# Nanobody side chains at a strand edge of Hfq

An exposed strand beside a helix poses a mixed chemical problem: its backbone offers hydrogen bonds, while nonpolar and charged side chains lie close together around it. Here that surface belongs to Hfq, a bacterial RNA-binding protein, and the binder is a nanobody. All structures and binding outcomes below are computed, not measured.

Target sequence: MSGEKTQNVQDVFLNHVRKNKVPVTVFLVNGVKLQGVITWFDNFCVLLRRDGQSQLVYKHAISTVMPAAPIQLFEPAKEDASEQS

Starting nanobody: AVQLQASGGGFVQPGGSLRLSCAASGFTSSTYTIGWFRQAPGKEREFVSAIILGAGNTYYADSVKGRFTISRDNSKNTVYLQMNSLRAEDTATYYCARLLGFLFNPNFVADAFAVWGQGTQVTVSS

Predicted starting complex, target first:
């Protein structure tokens, strides 16, 4: 029984965009789009900052987080074709 | 660059089967989510099915669950959508696309997908 207990790919992704201040678009499950920089997160929510204001977004309401530019979370084993266009 | 090409559409009778293919190039070592969407004339694109290539998790819209199966070829960068027990309501142009961002919940939003190739027409009629 594990699942959401500790370090996972979601946390690696969230730490990356937070530390590097990568602008993101947060697609909510209801189709709403939010934009900003993720400044903090925990197991339940993400804090999204835009224009000096922050809003709390619960993870269960998030469908997808799309970074403004492609990011690399893990080093590939070898050089493969890039998917950035 | 990553390219996606959907193929395998055609005309079938109700109750028939068809297998769609999404051939991809340029993504062999990354974890991708590939999704199938469909669009009937005058309607918005709707989610059909998705697969996370690295983890192998599969997802289906309620309207196709039990009838459609998404899969991948281990040796080829190809994703398949096996469509069984086809109905007139399945008539649409089918597209495959790649999720641009990181999935948190499996409520797949078309706006988060890109690399839309040409679609393949599926027509179910007697």
């Amino acid at each position: 029984m594990s699942g959401e207990k500790t370090q996972n790919v979601q946390d690696v992704f969230l730490n990356h965009v937070r530390k590097n201040k990568v602008p993101v678009t947060v697609f909510l499950v209801n189709g709403v789009k939010l934009q900003g920089v993720i400044t903090w997160f925990d197991n339940f929510c993400v804090l999204l900052r835009r224009d000096g204001q922050s809003q709390l977004v619960y993870k269960h309401a998030i469908s997808t987080v799309m970074p403004a530019a492609p990011i690399q979370l893990f080093e590939p084993a070898k050089e493969d074709a890039s998917e950035q266009s | 660059a990553v390219q996606l090409q959907a193929s395998g559409g055609g005309f079938v009778q109700p109750g028939g089967s068809l297998r769609l293919s999404c051939a991809a190039s340029g993504f062999t070592s990354s974890t991708y989510t590939i999704g199938w969407f469909r669009q009937a004339p005058g309607k918005e694109r709707e989610f059909v099915s998705a697969i996370i290539l690295g983890a192998g998790n599969t997802y289906y819209a309620d309207s196709v669950k039990g009838r459609f199966t998404i899969s991948r070829d281990n040796s080829k960068n190809t994703v398949y959508l096996q469509m069984n027990s086809l109905r007139a309501e399945d008539t649409a142009t089918y597209y495959c696309a790649r999720l641009l961002g990181f999935l948190f919940n499996p409520n797949f939003v078309a706006d988060a997908f890109a690399v839309w190739g040409q679609g393949t027409q599926v027509t179910v009629s007697s």

Numbering is sequential along each chain, with no antibody scheme. Every change is in the binder, whose CDR3 loop initially pairs with the backbone of Hfq I62, S63 and V65.

## 1. S to Y at position 30

S30, in CDR1, only grazes Hfq E83. With tyrosine, the design is about as likely to bind, by the model, and the change is not kept. Y30 finds no lasting partner, so its ring probably adds little.

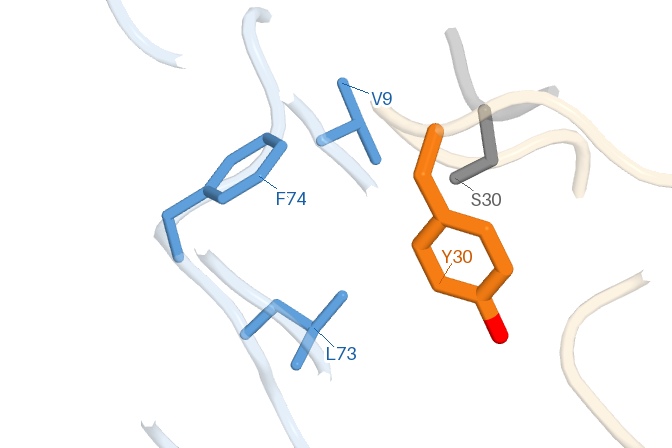
S to Y at position 30 with Hfq V9, L73 and F74, the old binder overlaid on the new pose (old side chain gray, new orange, target blue). In every panel, a dashed line is a polar contact in that particular model; the discussion ignores those that don't recur across predictions.

## 2. Y to W at position 32, A to G at position 112

Y32 in CDR1 has no stable target contact, while A112 in CDR3 rests against Hfq F27 and T64. By the model, the variant is far less likely to bind. It has no reliable pose. Glycine may cost packing and loosen the loop, but the tryptophan could also be responsible.

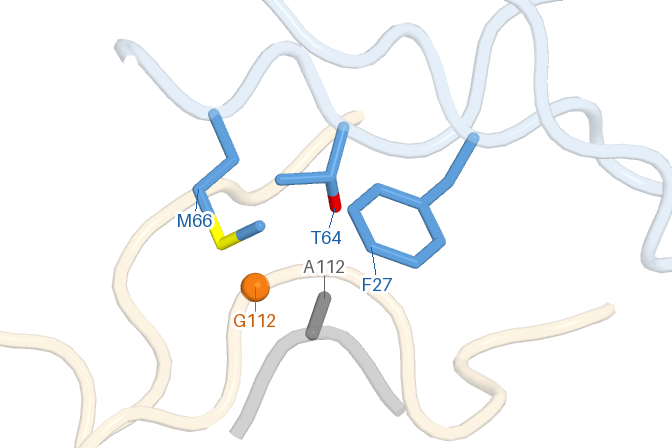
A to G at position 112, overlaid on the earlier pose, with Hfq F27, T64 and M66.

## 3. F to H at position 104

F104, in CDR3, nestles among Hfq Q10, F13, L14, I62 and V65, and its backbone pairs with Hfq S63. Histidine makes predicted binding far less likely. The binder's placement becomes uncertain; a smaller, polar ring probably suits this largely nonpolar pocket poorly.

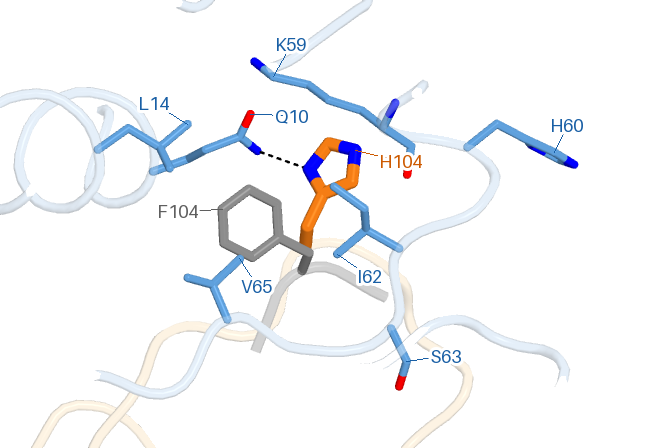
F to H at position 104, with Hfq Q10, L14, I62 and V65.

## 4. Y to R at position 32

Y32 has no steady partner on Hfq. The arginine variant is more likely to bind, by the model, and becomes the best design so far. R32 also lacks a steady partner, so contacts do not explain the gain.

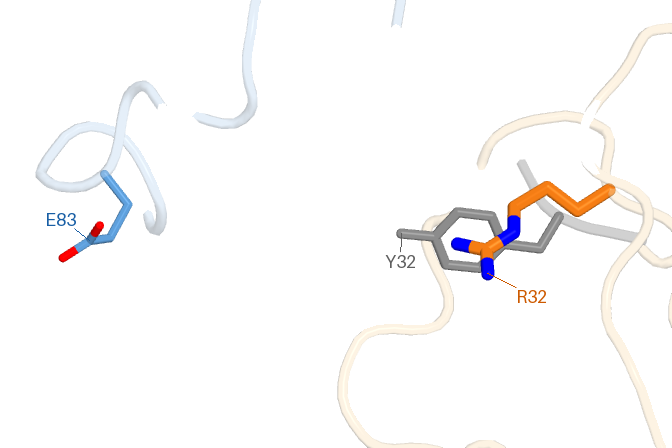
Y to R at position 32, with Hfq E83.

## 5. G to F at position 101, F to Q at position 104

In CDR3, G101 skims Hfq T64 through P67, and F104 fills the pocket between helix and strand. The model rates this variant far less likely to bind. No dependable pose emerges. Glutamine may forfeit aromatic packing, and a ring at 101 may crowd the strand.

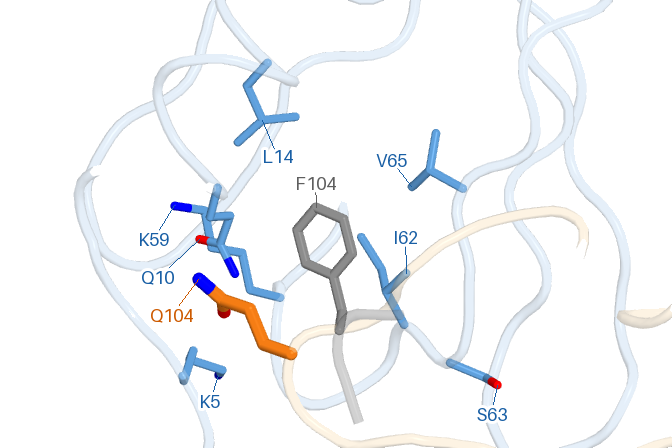
F to Q at position 104, overlaid on the earlier pose, with Hfq Q10, L14, I62 and V65.

## 6. L to Q at position 99, N to Y at position 107

Within CDR3, L99 leans on Hfq T64. N107 touches Hfq V29 and hydrogen-bonds to that residue's backbone, while its own backbone bonds to Hfq S63. Binding is far less likely, by the model. New contacts cannot be assigned, and either polarity at 99 or bulk at 107 could be the cause.

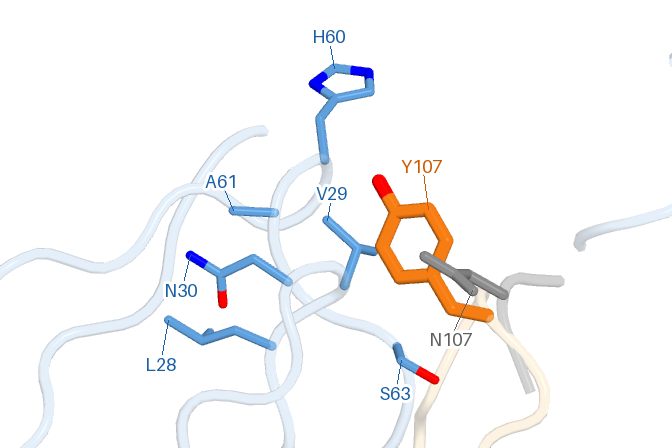
N to Y at position 107, overlaid on the earlier pose, with Hfq V29 and S63.

## 7. F to W at position 104

F104 contacts Hfq Q10, F13, L14, K59, I62 and V65. With tryptophan, the design is predicted to be far less likely to bind. Its pose is unresolved. Aromatic character alone appears insufficient, perhaps because the double ring is too large for the pocket.

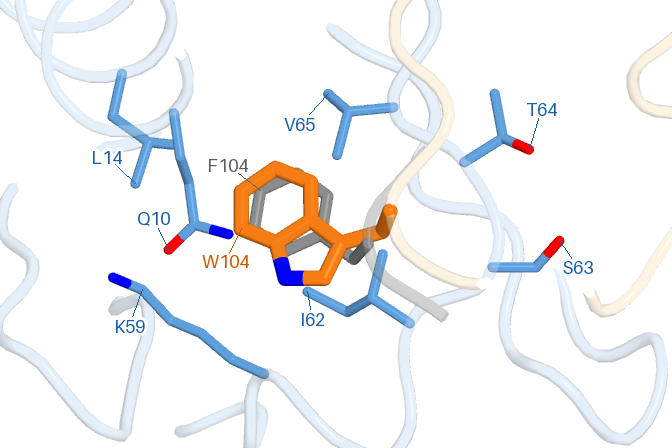
F to W at position 104, with Hfq Q10, L14, K59, I62 and V65.

## 8. D to L at position 111

D111, in CDR3, lies against Hfq F27 and forms a salt bridge with Hfq K33. Leucine leaves the design far less likely to bind, by the model. No clear pose remains. Leucine is similarly branched but uncharged, which suggests that the salt bridge matters.

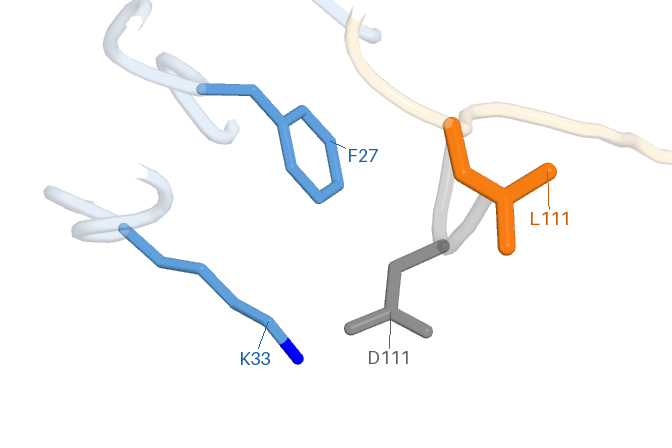
D to L at position 111, overlaid on the earlier pose, with Hfq F27 and K33.

## 9. N to L at position 105

The side chain of N105, in CDR3, hydrogen-bonds to the backbone of Hfq K59, H60 and I62. In the model, the leucine variant is far less likely to bind. It cannot be placed reliably, probably because leucine covers these backbone groups without satisfying them.

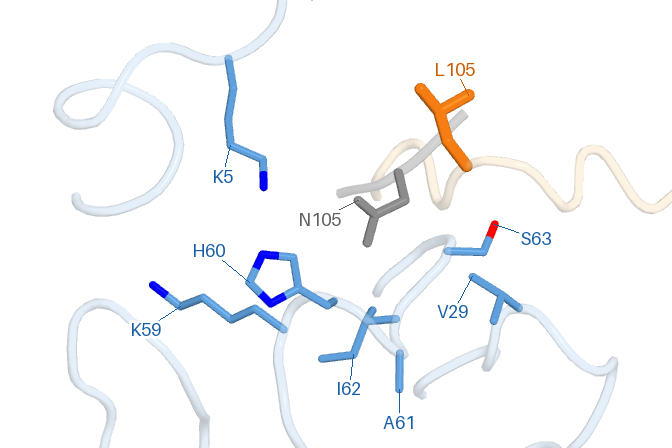
N to L at position 105, overlaid on the earlier pose, with Hfq K59, H60 and I62.

## 10. F to I at position 104, A to L at position 112

F104 occupies the pocket by Hfq F13 and L14, and A112 meets Hfq F27 and T64. Together the changes make predicted binding far less likely. The new contacts are uncertain. Isoleucine may underfill the pocket, or leucine may overfill the space at 112.

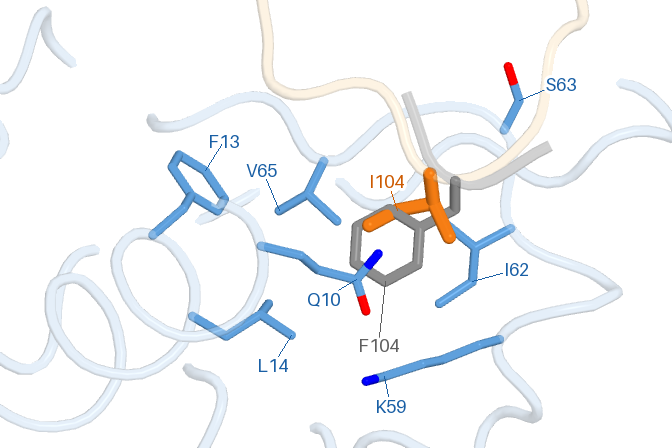
F to I at position 104, with Hfq F13, L14, I62 and V65.

## 11. N to V at position 107

N107 both touches Hfq V29 and hydrogen-bonds to its backbone. By the model, the valine variant is more likely to bind, and V107 joins R32 in the best design so far. Valine gives up that bond but keeps the contact with Hfq V29 and the backbone bond to Hfq S63. A compact nonpolar group probably matches the target's valine better.

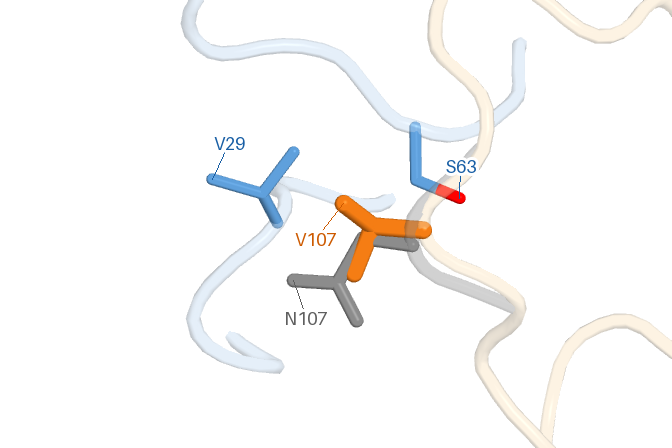
N to V at position 107, with Hfq V29 and S63.

## 12. T to K at position 31, L to W at position 53

Neither T31 in CDR1 nor L53 in CDR2 touches Hfq consistently. The resulting design is more likely to bind, by the model, and both changes are kept. W53 reaches Hfq V9 on the helix, while K31 brushes Hfq S82. The larger ring plausibly extends the nonpolar interface, although neither change is tested alone.

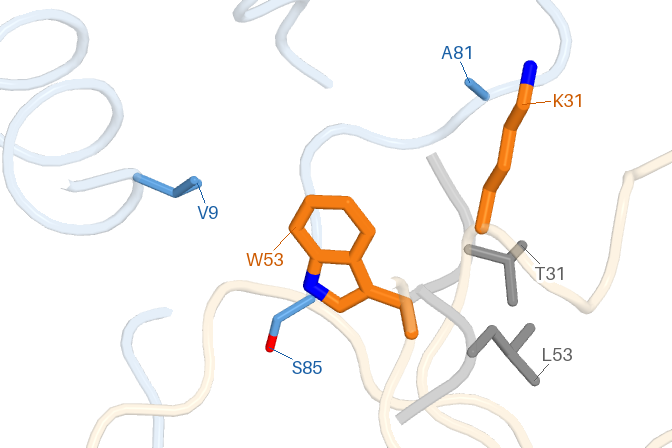
T to K at position 31 and L to W at position 53, the old binder overlaid on the new pose, with Hfq V9, A81 and S85.

## 13. W to Y at position 53, L to Q at position 103

W53 rests on Hfq V9, and L103 in CDR3 lightly touches Hfq S63 and T64. Modelled binding becomes far less likely. Y53 loses the helix contact, whereas Q103 keeps leucine's faint contacts. Lost packing may contribute, as may polarity within the strand-pairing loop.

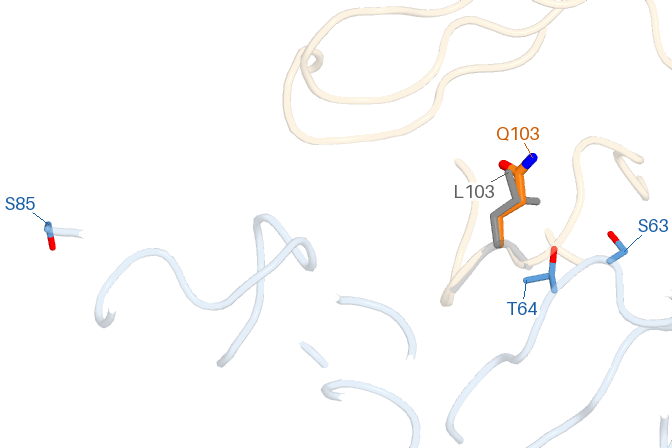
L to Q at position 103, with Hfq S63, T64 and S85.

## 14. T to Y at position 33

T33, in CDR1, makes no sustained contact with Hfq. The tyrosine variant is less likely to bind, by the model, so threonine stays. Y33 gains no partner, leaving the decline unexplained by contacts.

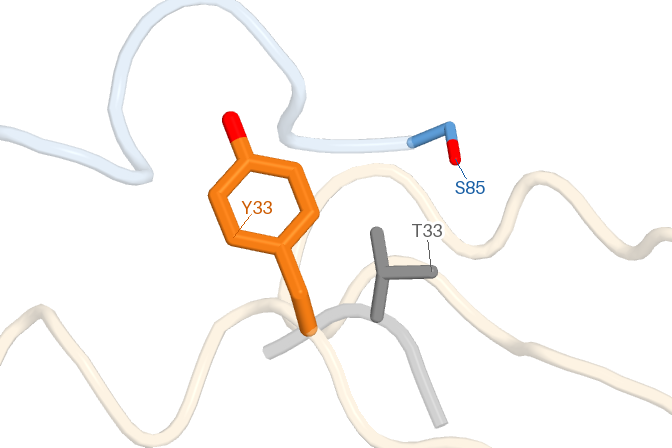
T to Y at position 33, with Hfq S85.

## 15. T to H at position 28, L to T at position 103

T28 in CDR1 has no stable target contact, and L103 grazes Hfq S63 and T64. The model finds this variant far less likely to bind. Contacts at both positions are unchanged, and binder N105 even adds contacts with Hfq H60 and I62, so they do not explain the loss. With trial 13, this hints that L103 supports the loop's shape, though neither trial isolates it.

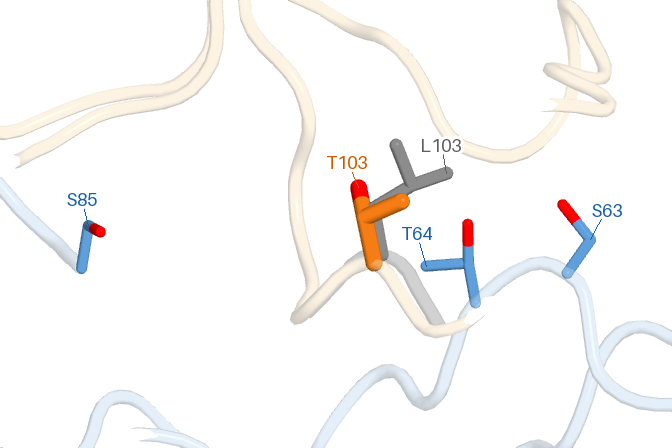
L to T at position 103, with Hfq S63, T64 and S85.

## 16. L to M at position 100, A to G at position 114

In CDR3, L100 lies against Hfq M66, while A114 has no steady partner. The variant is more likely to bind, by the model, and both changes are kept. M100 still meets Hfq M66, and G114 gains no contact. Flexible methionine may fit better, or glycine may relax the loop's base.

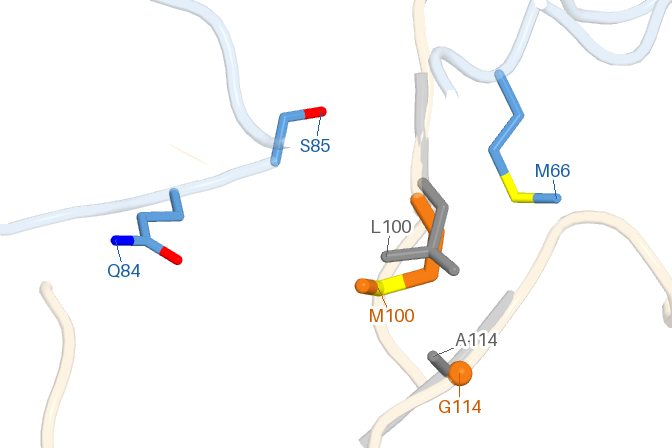
L to M at position 100 and A to G at position 114, with Hfq M66, Q84 and S85.

## What Hfq wants from a binder

The best design overall comes from trial 16 and carries K31, R32, W53, M100, V107 and G114. By the model, it is far more likely to bind than the start, and its interface is predicted with confidence.

Final nanobody: AVQLQASGGGFVQPGGSLRLSCAASGFTSSKRTIGWFRQAPGKEREFVSAIIWGAGNTYYADSVKGRFTISRDNSKNTVYLQMNSLRAEDTATYYCARLMGFLFNPVFVADAFGVWGQGTQVTVSS

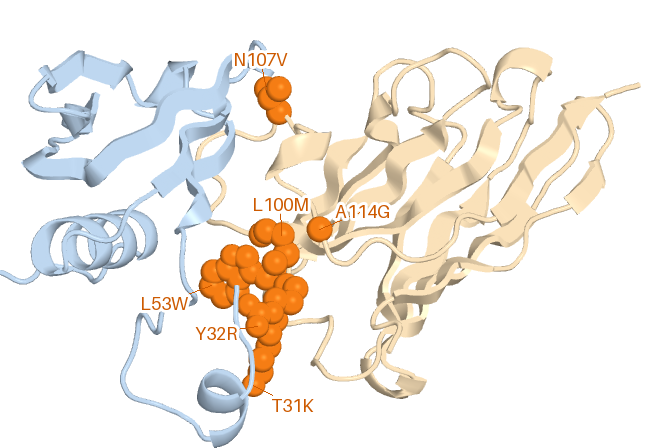
The whole final complex, with Hfq pale blue, the binder pale orange and side chains that differ from the start as orange spheres.

The predictions favor an interface carried by CDR3, with the backbones of binder F102, F104 and N105 paired to the target's strand edge. They favor phenylalanine at 104 for the pocket, asparagine at 105 for the exposed backbone, and aspartate at 111 opposite Hfq K33.

Around this core, the favored design uses nonpolar side chains: V107 on Hfq V29, M100 on Hfq M66, L99 and A112 on Hfq T64, and W53 and F102 on Hfq V9. In the final complex, binder K31 also forms a salt bridge with Hfq D80, and binder T28 hydrogen-bonds to Hfq E83, though neither contact is tested alone.

The predictions disfavor histidine or tryptophan at 104 and leucine at 105 or 111. Less certainly, because the changes come in pairs, they argue against polar residues at 99 or 103, large rings at 101 or 107, and resizing the alanine at 112.